# Two Helices on a Bacterial PepSY Protein

The patch of target covered here is mostly the face of a β-sheet, with nearby loops. It mixes greasy side chains with arginines: a nonpolar strip at one end, and at the other an arginine, a proline and a serine close together. The target is a PepSY domain-containing protein from bacteria, and the sequence shown may be one domain of it. The binder is a 63-residue miniprotein that lays two helices over this patch.

Every structure here is a computed model, and each verdict on binding comes from scoring the modelled interface, not from an experiment.

Target: MPHHDKVILAGVIGHVFAHRFTVDTGDSVHLADLGPKGLEVFSLEPGLAVTIEGERRPSEIKVVRIAKKGGPYSELEHKRPHHPPRDKQADIKDSDASADAALAAARKAGWTVTGSVDRKPKHYEVLARKGKGEWTELHIDFSGNIYKEKVADQVKWSIE

Starting binder: NNKSEIESMPIIFLMLFNQFEQRIKKTMKKFGVSEDIEDEVKDILYSIEEKFMGFFEELLEQQ

Modelled complex:
């Protein structure tokens, strides 16, 4: 299984599905993915001519860099489940510290955390539990305030 | 060709799922659901979408 399938494609955006889109190179149509945070650094529009660079996966290209034709590249980082999220609005090295702050806030409030953090545009989501209670998804704002608790989705968090 | 049809499935799925999501979003707006309910529904929809995309990746990898 190849681990270094890098691809560079130039084409026109066709369909847009939130952070995923099609790129028509004239010869072929490819599905590409900016990741959920990518929309904060690049606006996808049908008809836009772009160059993308990324990792070719069986079902899609995971975009690392994207540029409008003749314009500057935007750098992207894809979030994976059970990985610390990155801050997509700031080129600040503190994004990992902010995820750690969310975990610390949960611990301070008496929650046992797994270290799984999911960054959303306006908050962090943290997988946690109290004692032998149900796995809970905590919503923690960027100031560290826990403002919502809900039963964790077993599929989203891969709870066995 | 069956392989060509399978390779088109992620895009076809996304087209159909996007229409479904837009209808749910419109319904939630019509009924004025709370931001908490809207967030929860969006999380569920995203989880479903990612599971199907993962399935298609596994399916295509086996081809």
């Amino acid at each position: 299984m190849p681990h270094h399938d890098k691809v560079i494609l130039a084409g026109v955006i066709g369909h847009v599905f939130a952070h995923r889109f099609t790129v028509d190179t004239g010869d072929s149509v490819h599905l590409a993915d900016l990741g959920p945070k990518g929309l904060e650094v690049f606006s996808l529009e049908p008809g836009l001519a772009v160059t993308i660079e990324g990792e070719r996966r069986p079902s899609e290209i995971k975009v690392v860099r994207i540029a409008k034709k003749g314009g500057p590249y935007s750098e992207l980082e894809h979030k994976r489940p059970h990985h610390p999220p990155r801050d997509k609005q700031a080129d600040i090295k503190d994004s990992d510290a902010s995820a750690d702050a969310a975990l610390a806030a949960a611990r301070k409030a008496g929650w046992t955390v797994t270290g799984s953090v999911d960054r959303k545009p306006k908050h962090y989501e943290v997988l946690a539990r109290k004692g032998k209670g149900e796995w809970t998804e905590l919503h923690i704002d960027f100031s560290g305030n826990i403002y919502k608790e809900k039963v964790a989705d077993q599929v989203k968090w891969s709870i066995e | 060709n069956n392989k060509s049809e399978i390779e088109s499935m992620p895009i076809i799925f996304l087209m159909l799922f996007n229409q479904f999501e837009q209808r749910i979003k419109k319904t939630m707006k019509k009924f004025g659901v709370s931001e908490d309910i809207e967030d929860e529904v969006k999380d569920i929809l995203y989880s479903i979408e990612e599971k199907f995309m993962g399935f298609f990746e596994e399916l295509l990898e086996q081809q």

In the starting model, helix 1 of the binder set Ile11, Leu14 and Met15 against the target's Phe17, Thr22 and Leu31. Helix 2 brought Glu49 and Glu50 to the target's Arg20, and Glu57 and Leu60 to its Arg57, Pro58 and Ser59. This design was the first incumbent; each mutant below was compared with the incumbent of its moment and replaced it only if it scored better.

## Met15Asn + Glu57Trp

Met15, on helix 1, packed against the target's His15 and Phe17. Glu57, on helix 2, formed a salt bridge with the target's Arg57, a hydrogen bond to Ser59 and a contact with Pro58. Predicted affinity fell sharply, and the incumbent stayed. The model no longer placed the mutant dependably, so no new contacts can be read. Losing the acid that paired with Arg57 probably hurt, but the two substitutions can't be separated.

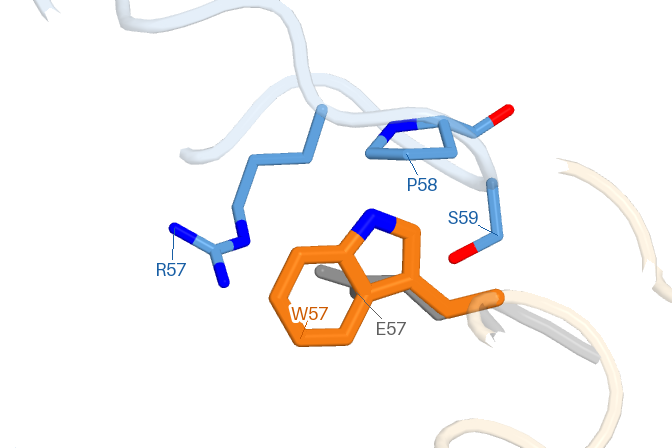
Glu57Trp laid onto the earlier design's pose, with the old side chain gray, the new one orange and the target's Arg57, Pro58 and Ser59 blue. The close-ups each come from a single predicted structure, whose polar contacts are dashed; the text counts only contacts that most of the models share.

## Ile11Trp + Leu14Met

Both residues sit on helix 1. Ile11 touched the target's Thr22 and Leu31; Leu14 nestled among Phe17, Arg20 and Leu31. This mutant's predicted affinity dropped steeply, leaving the incumbent in place. Again the binding pose became unreliable. Tryptophan is much larger than isoleucine, and may have been too big for the space, though the methionine could have contributed.

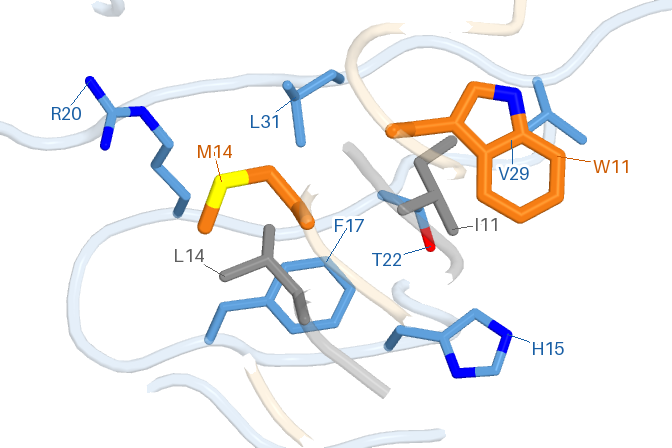
Ile11Trp and Leu14Met, with the target's His15, Phe17, Arg20, Thr22, Val29 and Leu31.

## Tyr46Asp + Leu60Trp

On helix 2, Tyr46 only grazed the target's His19 and Pro36, while Leu60 packed against Pro58 and Ser59. Predicted affinity fell far below the incumbent's, which was kept. No trustworthy placement emerged. A charged aspartate offers little to nonpolar Pro36, and tryptophan adds bulk at position 60; either could plausibly be at fault.

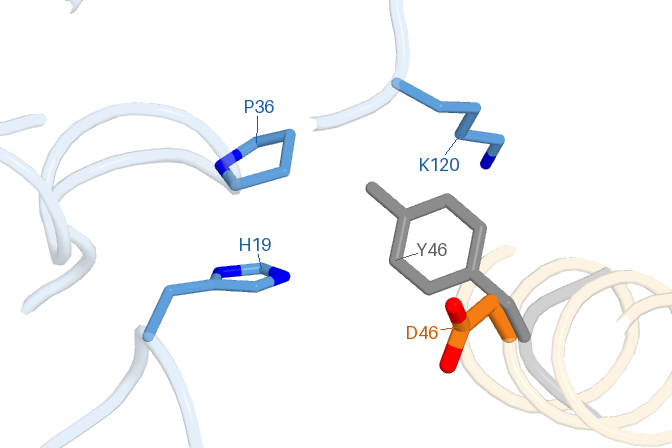
Tyr46Asp laid onto the earlier design's pose, with the target's His19, Pro36 and Lys120.

## Glu57Pro + Glu61Leu

Glu57 still held its salt bridge with the target's Arg57 and its hydrogen bond to Ser59. One turn along helix 2, Glu61 rested against the target's Met1 and Pro58. The outcome was a large fall in predicted affinity, so the incumbent survived. The model gave no dependable pose. Proline tends to break helices and carries no charge for Arg57, a likely double cost, but Glu61Leu was not tested apart from it.

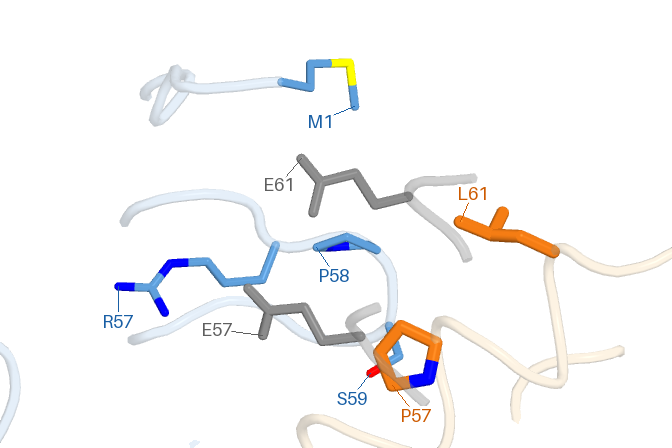
Glu57Pro and Glu61Leu, with the target's Met1, Arg57, Pro58 and Ser59.

## Glu50Ala + Glu57Lys

Here both substitutions removed an acid from helix 2: Glu50 had a salt bridge with the target's Arg20, Glu57 one with Arg57. Predicted affinity sank a long way, and the incumbent carried on. Nothing firm can be said about new contacts, as the pose was lost. Lysine would set positive charge beside positive Arg57, while alanine gives Arg20 no partner; both changes seem unfavorable.

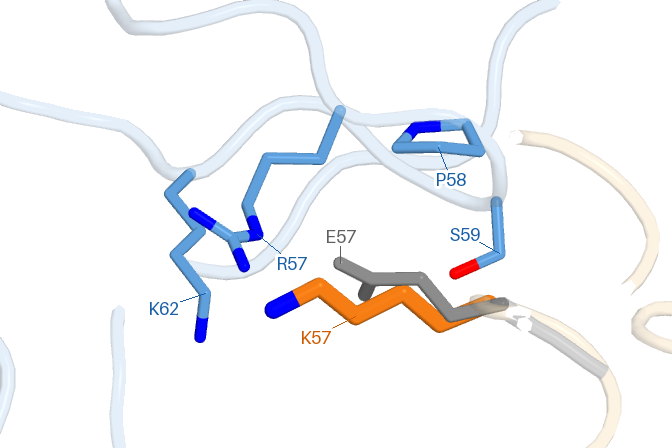
Glu57Lys laid onto the earlier design's pose, with the target's Arg57, Pro58, Ser59 and Lys62.

## Pro10Leu + Phe31Leu

Pro10, near the start of helix 1, made only slight contact with the target's Leu31 and Ser59. Phe31, at that helix's far end, had no steady contact with the target. Predicted affinity rose clearly, and this mutant became the incumbent. Leu10 now packed against Leu31, and the binder shifted: Asn18 met the target's Phe17 and Tyr46 met Pro36, while Ile11 left Thr22 and Leu31 and Glu57 lost its hydrogen bond to Ser59. A nonpolar side chain meeting nonpolar Leu31 may explain part of the gain; Phe31Leu's share is unknown.

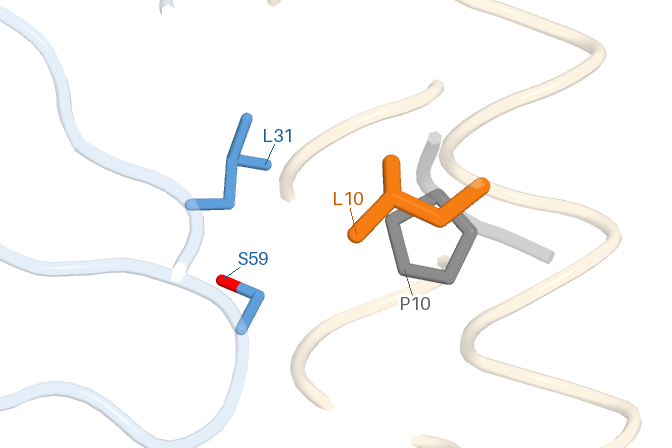
Pro10Leu, with the target's Leu31 and Ser59.

## Leu14Arg + Asn18His

In the new incumbent, Leu14 packed against the target's Phe17, Arg20 and Leu31, and Asn18 lay against Phe17. Predicted affinity plunged, so both original residues remained. The mutant had no reliable pose. Arginine puts a positive charge near the target's Arg20 and amid greasy neighbors, a probable problem, though histidine's effect was not isolated.

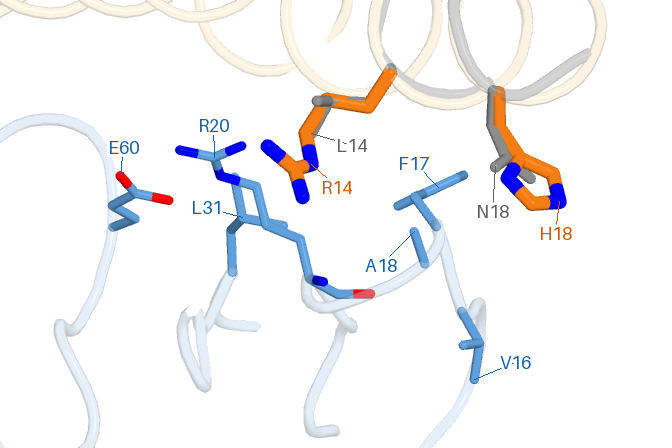
Leu14Arg and Asn18His laid onto the earlier design's pose, with the target's Val16, Phe17, Ala18, Arg20, Leu31 and Glu60.

## Asp36Gly + Leu60Met

Asp36, at the start of helix 2, no longer had a steady contact with the target, while Leu60 packed against Pro58 and Ser59. Predicted affinity fell, though less drastically than in the collapses above, and the incumbent held. Met60 kept both of Leu60's contacts, though the binder shifted. The contacts therefore don't explain the loss. Glycine's flexibility in or near a helix is one possible reason.

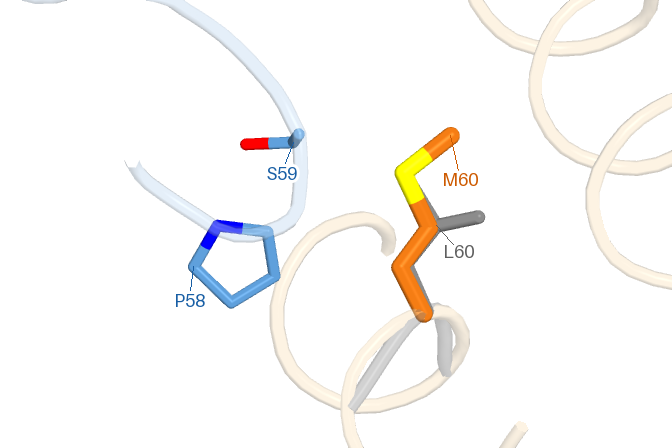
Leu60Met, with the old binder laid onto the new pose and the target's Pro58 and Ser59.

## Leu10Phe + Leu60Glu

Leu10 packed against the target's Leu31; Leu60 again covered Pro58 and Ser59. The prediction was a severe loss of affinity, and the incumbent stayed. No pose could be trusted. Glutamate swaps a greasy contact with Pro58 for a charged one, which probably counted against it, while phenylalanine adds bulk at position 10.

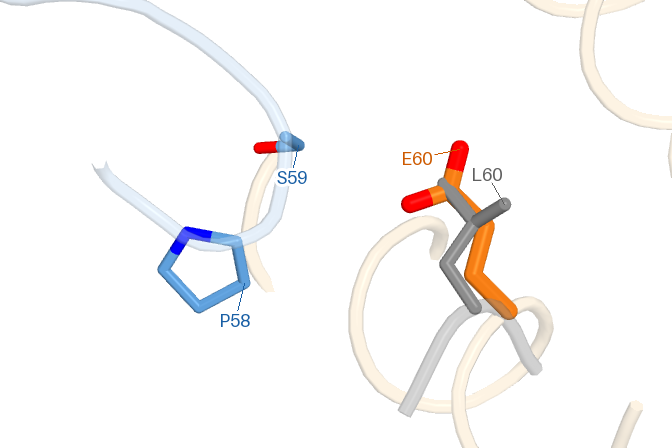
Leu60Glu, with the target's Pro58 and Ser59.

## Leu14Met + Glu40Gln

Leu14 bridged the target's Phe17, Arg20 and Leu31. Glu40, on helix 2, paired with the target's Lys150 but also lay near its like-charged Glu137. This mutant's predicted affinity declined clearly, and the incumbent was retained. Met14 kept Phe17 and Arg20 but lost Leu31, and Gln40 had no steady contact. Leu10 picked up Ser59 as the pose moved. The lost nonpolar contact and the lost salt bridge are both reasonable suspects.

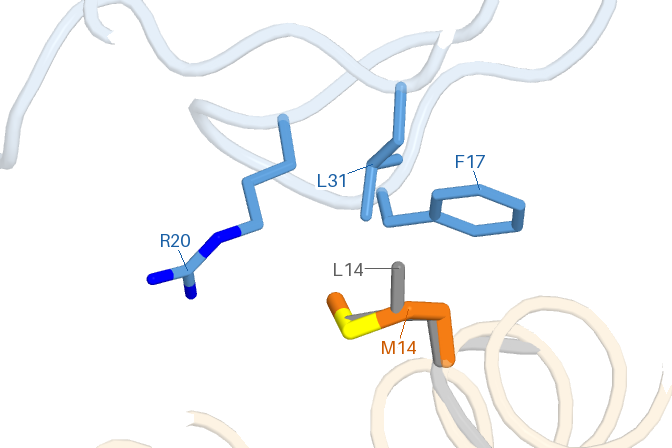
Leu14Met, with the old binder laid onto the new pose and the target's Phe17, Arg20 and Leu31.

## Leu10Ile + Tyr46Leu

Leu10 packed against the target's Leu31, and Tyr46 against its Pro36. Predicted affinity rose clearly again, making this mutant the incumbent. Ile10 merely brushed Leu31 and Ser59, while Leu46 kept Pro36. With the shift, Glu57 packed on Arg57, but Glu50 came near the like-charged Asp33. Leucine is a smaller nonpolar partner for Pro36, which may help, yet these contacts don't fully account for the gain.

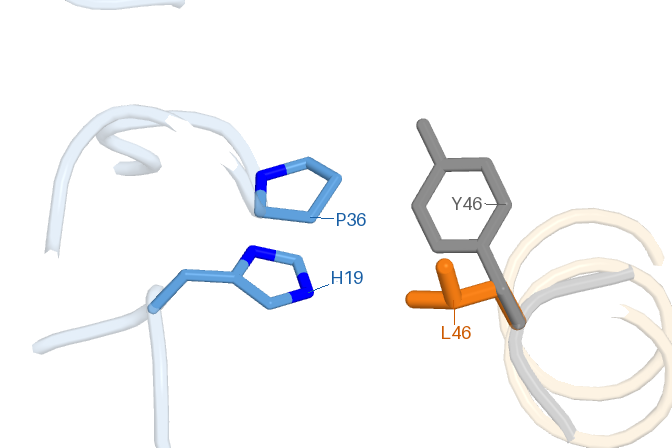
Tyr46Leu, with the old binder laid onto the new pose and the target's His19 and Pro36.

## Ile11Tyr + Glu61Lys

Ile11 now packed against the target's Phe17 alone, and Glu61 against Pro58. Predicted affinity fell heavily, and neither substitution was carried forward. Yet Tyr11 touched Phe17, Thr22 and Leu31, more than isoleucine had, and Lys61 kept Pro58. Contact counts alone would mislead here. The larger ring may have forced the accompanying shift in pose, but that is only a guess.

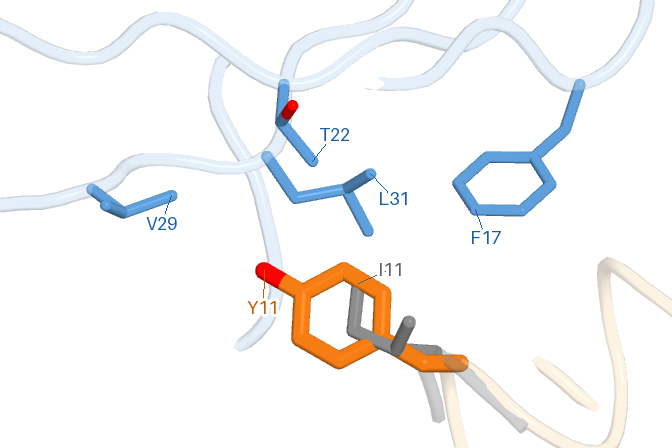
Ile11Tyr, with the target's Phe17, Thr22, Val29 and Leu31.

## Leu46Phe + Glu57Met

Leu46 rested on the target's Pro36, and Glu57 on Arg57, Pro58 and Ser59. A large drop in predicted affinity followed, leaving the incumbent unchanged. The pose was not dependable. Methionine is uncharged and can't offer Arg57 an opposite charge, a plausible weakness; the bulkier ring at 46 may also have mattered.

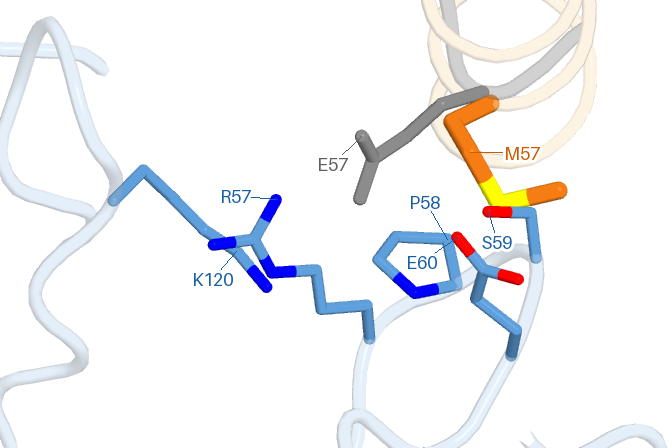
Glu57Met laid onto the earlier design's pose, with the target's Arg57, Pro58, Ser59, Glu60 and Lys120.

## Met53His + Leu60Tyr

Met53, midway along helix 2's contact face, lay against the target's Arg20. Leu60 still covered Pro58 and Ser59. Predicted affinity again fell by a wide margin, and the incumbent was kept. With no firm pose, the cause stays open. Histidine is more polar than methionine and tyrosine bulkier than leucine, so either substitution may have disturbed the packing.

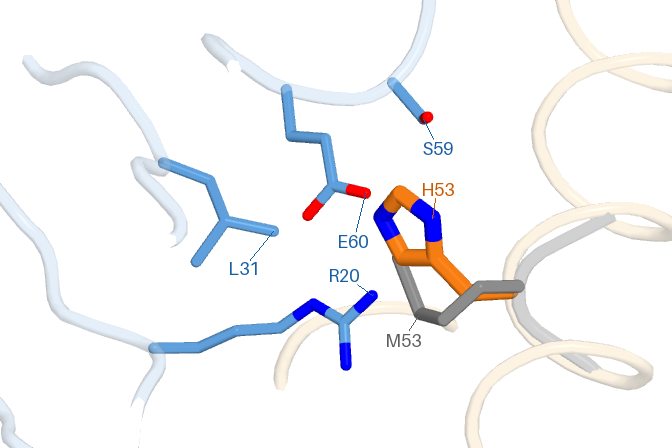
Met53His laid onto the earlier design's pose, with the target's Arg20, Leu31, Ser59 and Glu60.

## Glu50Ser + Glu61Leu

Glu50 had a salt bridge with the target's Arg20 but sat near its like-charged Asp33; Glu61 packed against Pro58. Predicted affinity fell clearly, though not drastically, and the incumbent stood. Ser50 had no steady contact, Leu61 kept Pro58, and Glu49 gained a hydrogen bond to the target's His19. Losing the charge pair with Arg20 probably outweighed relief from Asp33.

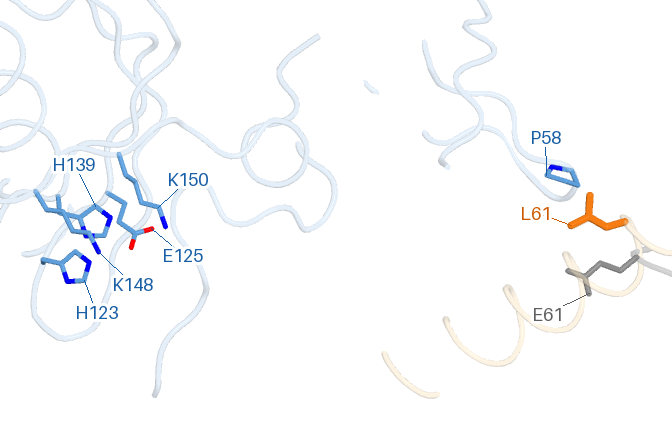
Glu61Leu, with the target's Pro58, His123, Glu125, His139, Lys148 and Lys150.

## Glu57Lys + Gln62Ile

Glu57 packed against the target's Arg57, Pro58 and Ser59, while Gln62, near the binder's tail, had no steady contact. Predicted affinity dropped sharply, so the incumbent remained. The pose was lost, as it was when Glu57Lys appeared beside Glu50Ala. Like charges at Arg57 are a sensible explanation for both results, though neither mutant tested the lysine alone.

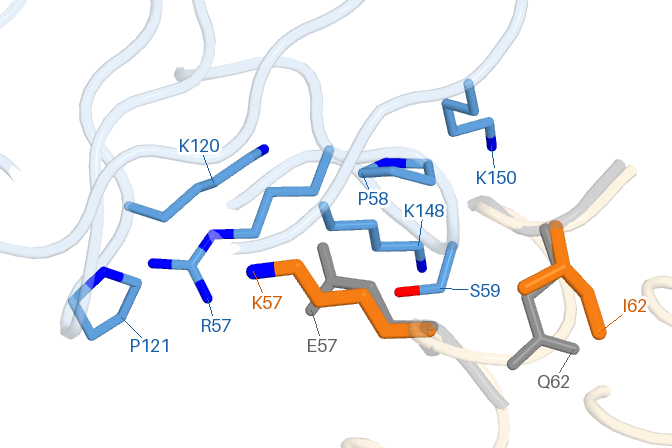
Glu57Lys and Gln62Ile laid onto the earlier design's pose, with the target's Arg57, Pro58, Ser59, Lys120, Pro121, Lys148 and Lys150.

## The design left standing

The overall best was the Leu10Ile + Tyr46Leu mutant, which also carried Phe31Leu from the earlier gain. Its predicted affinity was far above the starting design's, and its modelled interface was confident.

Final binder: NNKSEIESMIIIFLMLFNQFEQRIKKTMKKLGVSEDIEDEVKDILLSIEEKFMGFFEELLEQQ

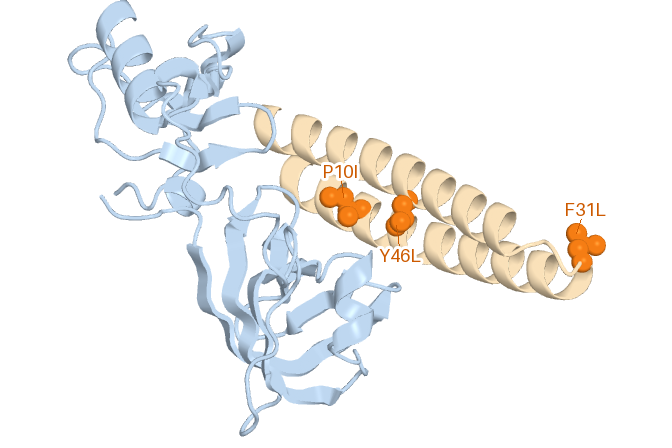
The whole final complex, with the target pale blue, the binder pale orange and the side chains that differ from the start shown as orange spheres.

## What this target wants from a binder

The predictions favor a compact, nonpolar helix 1 face. Leu14 covers the target's Phe17, Arg20 and Leu31, and every mutant that replaced it scored lower. Ile11 sits on Phe17, and both larger aromatics there came with steep losses. At position 10, leucine and then isoleucine arrived with gains, while phenylalanine arrived with a loss.

On helix 2, the predictions favor acids facing the target's arginines: Glu49 and Glu50 near Arg20, and Glu57 near Arg57. Tryptophan, proline, lysine and methionine at 57 all accompanied large falls. Leu60 suits Pro58 and Ser59 better than the larger, charged or methionine replacements seemed to, and a modest nonpolar residue such as Leu46 suits Pro36. Met53 is worth keeping beside Arg20, on thinner evidence.

What to avoid is extra bulk at 11, positive charge at 14 or 57, and proline within helix 2. Because substitutions came in pairs, these are patterns rather than proofs, and only an experiment could show whether the final design binds.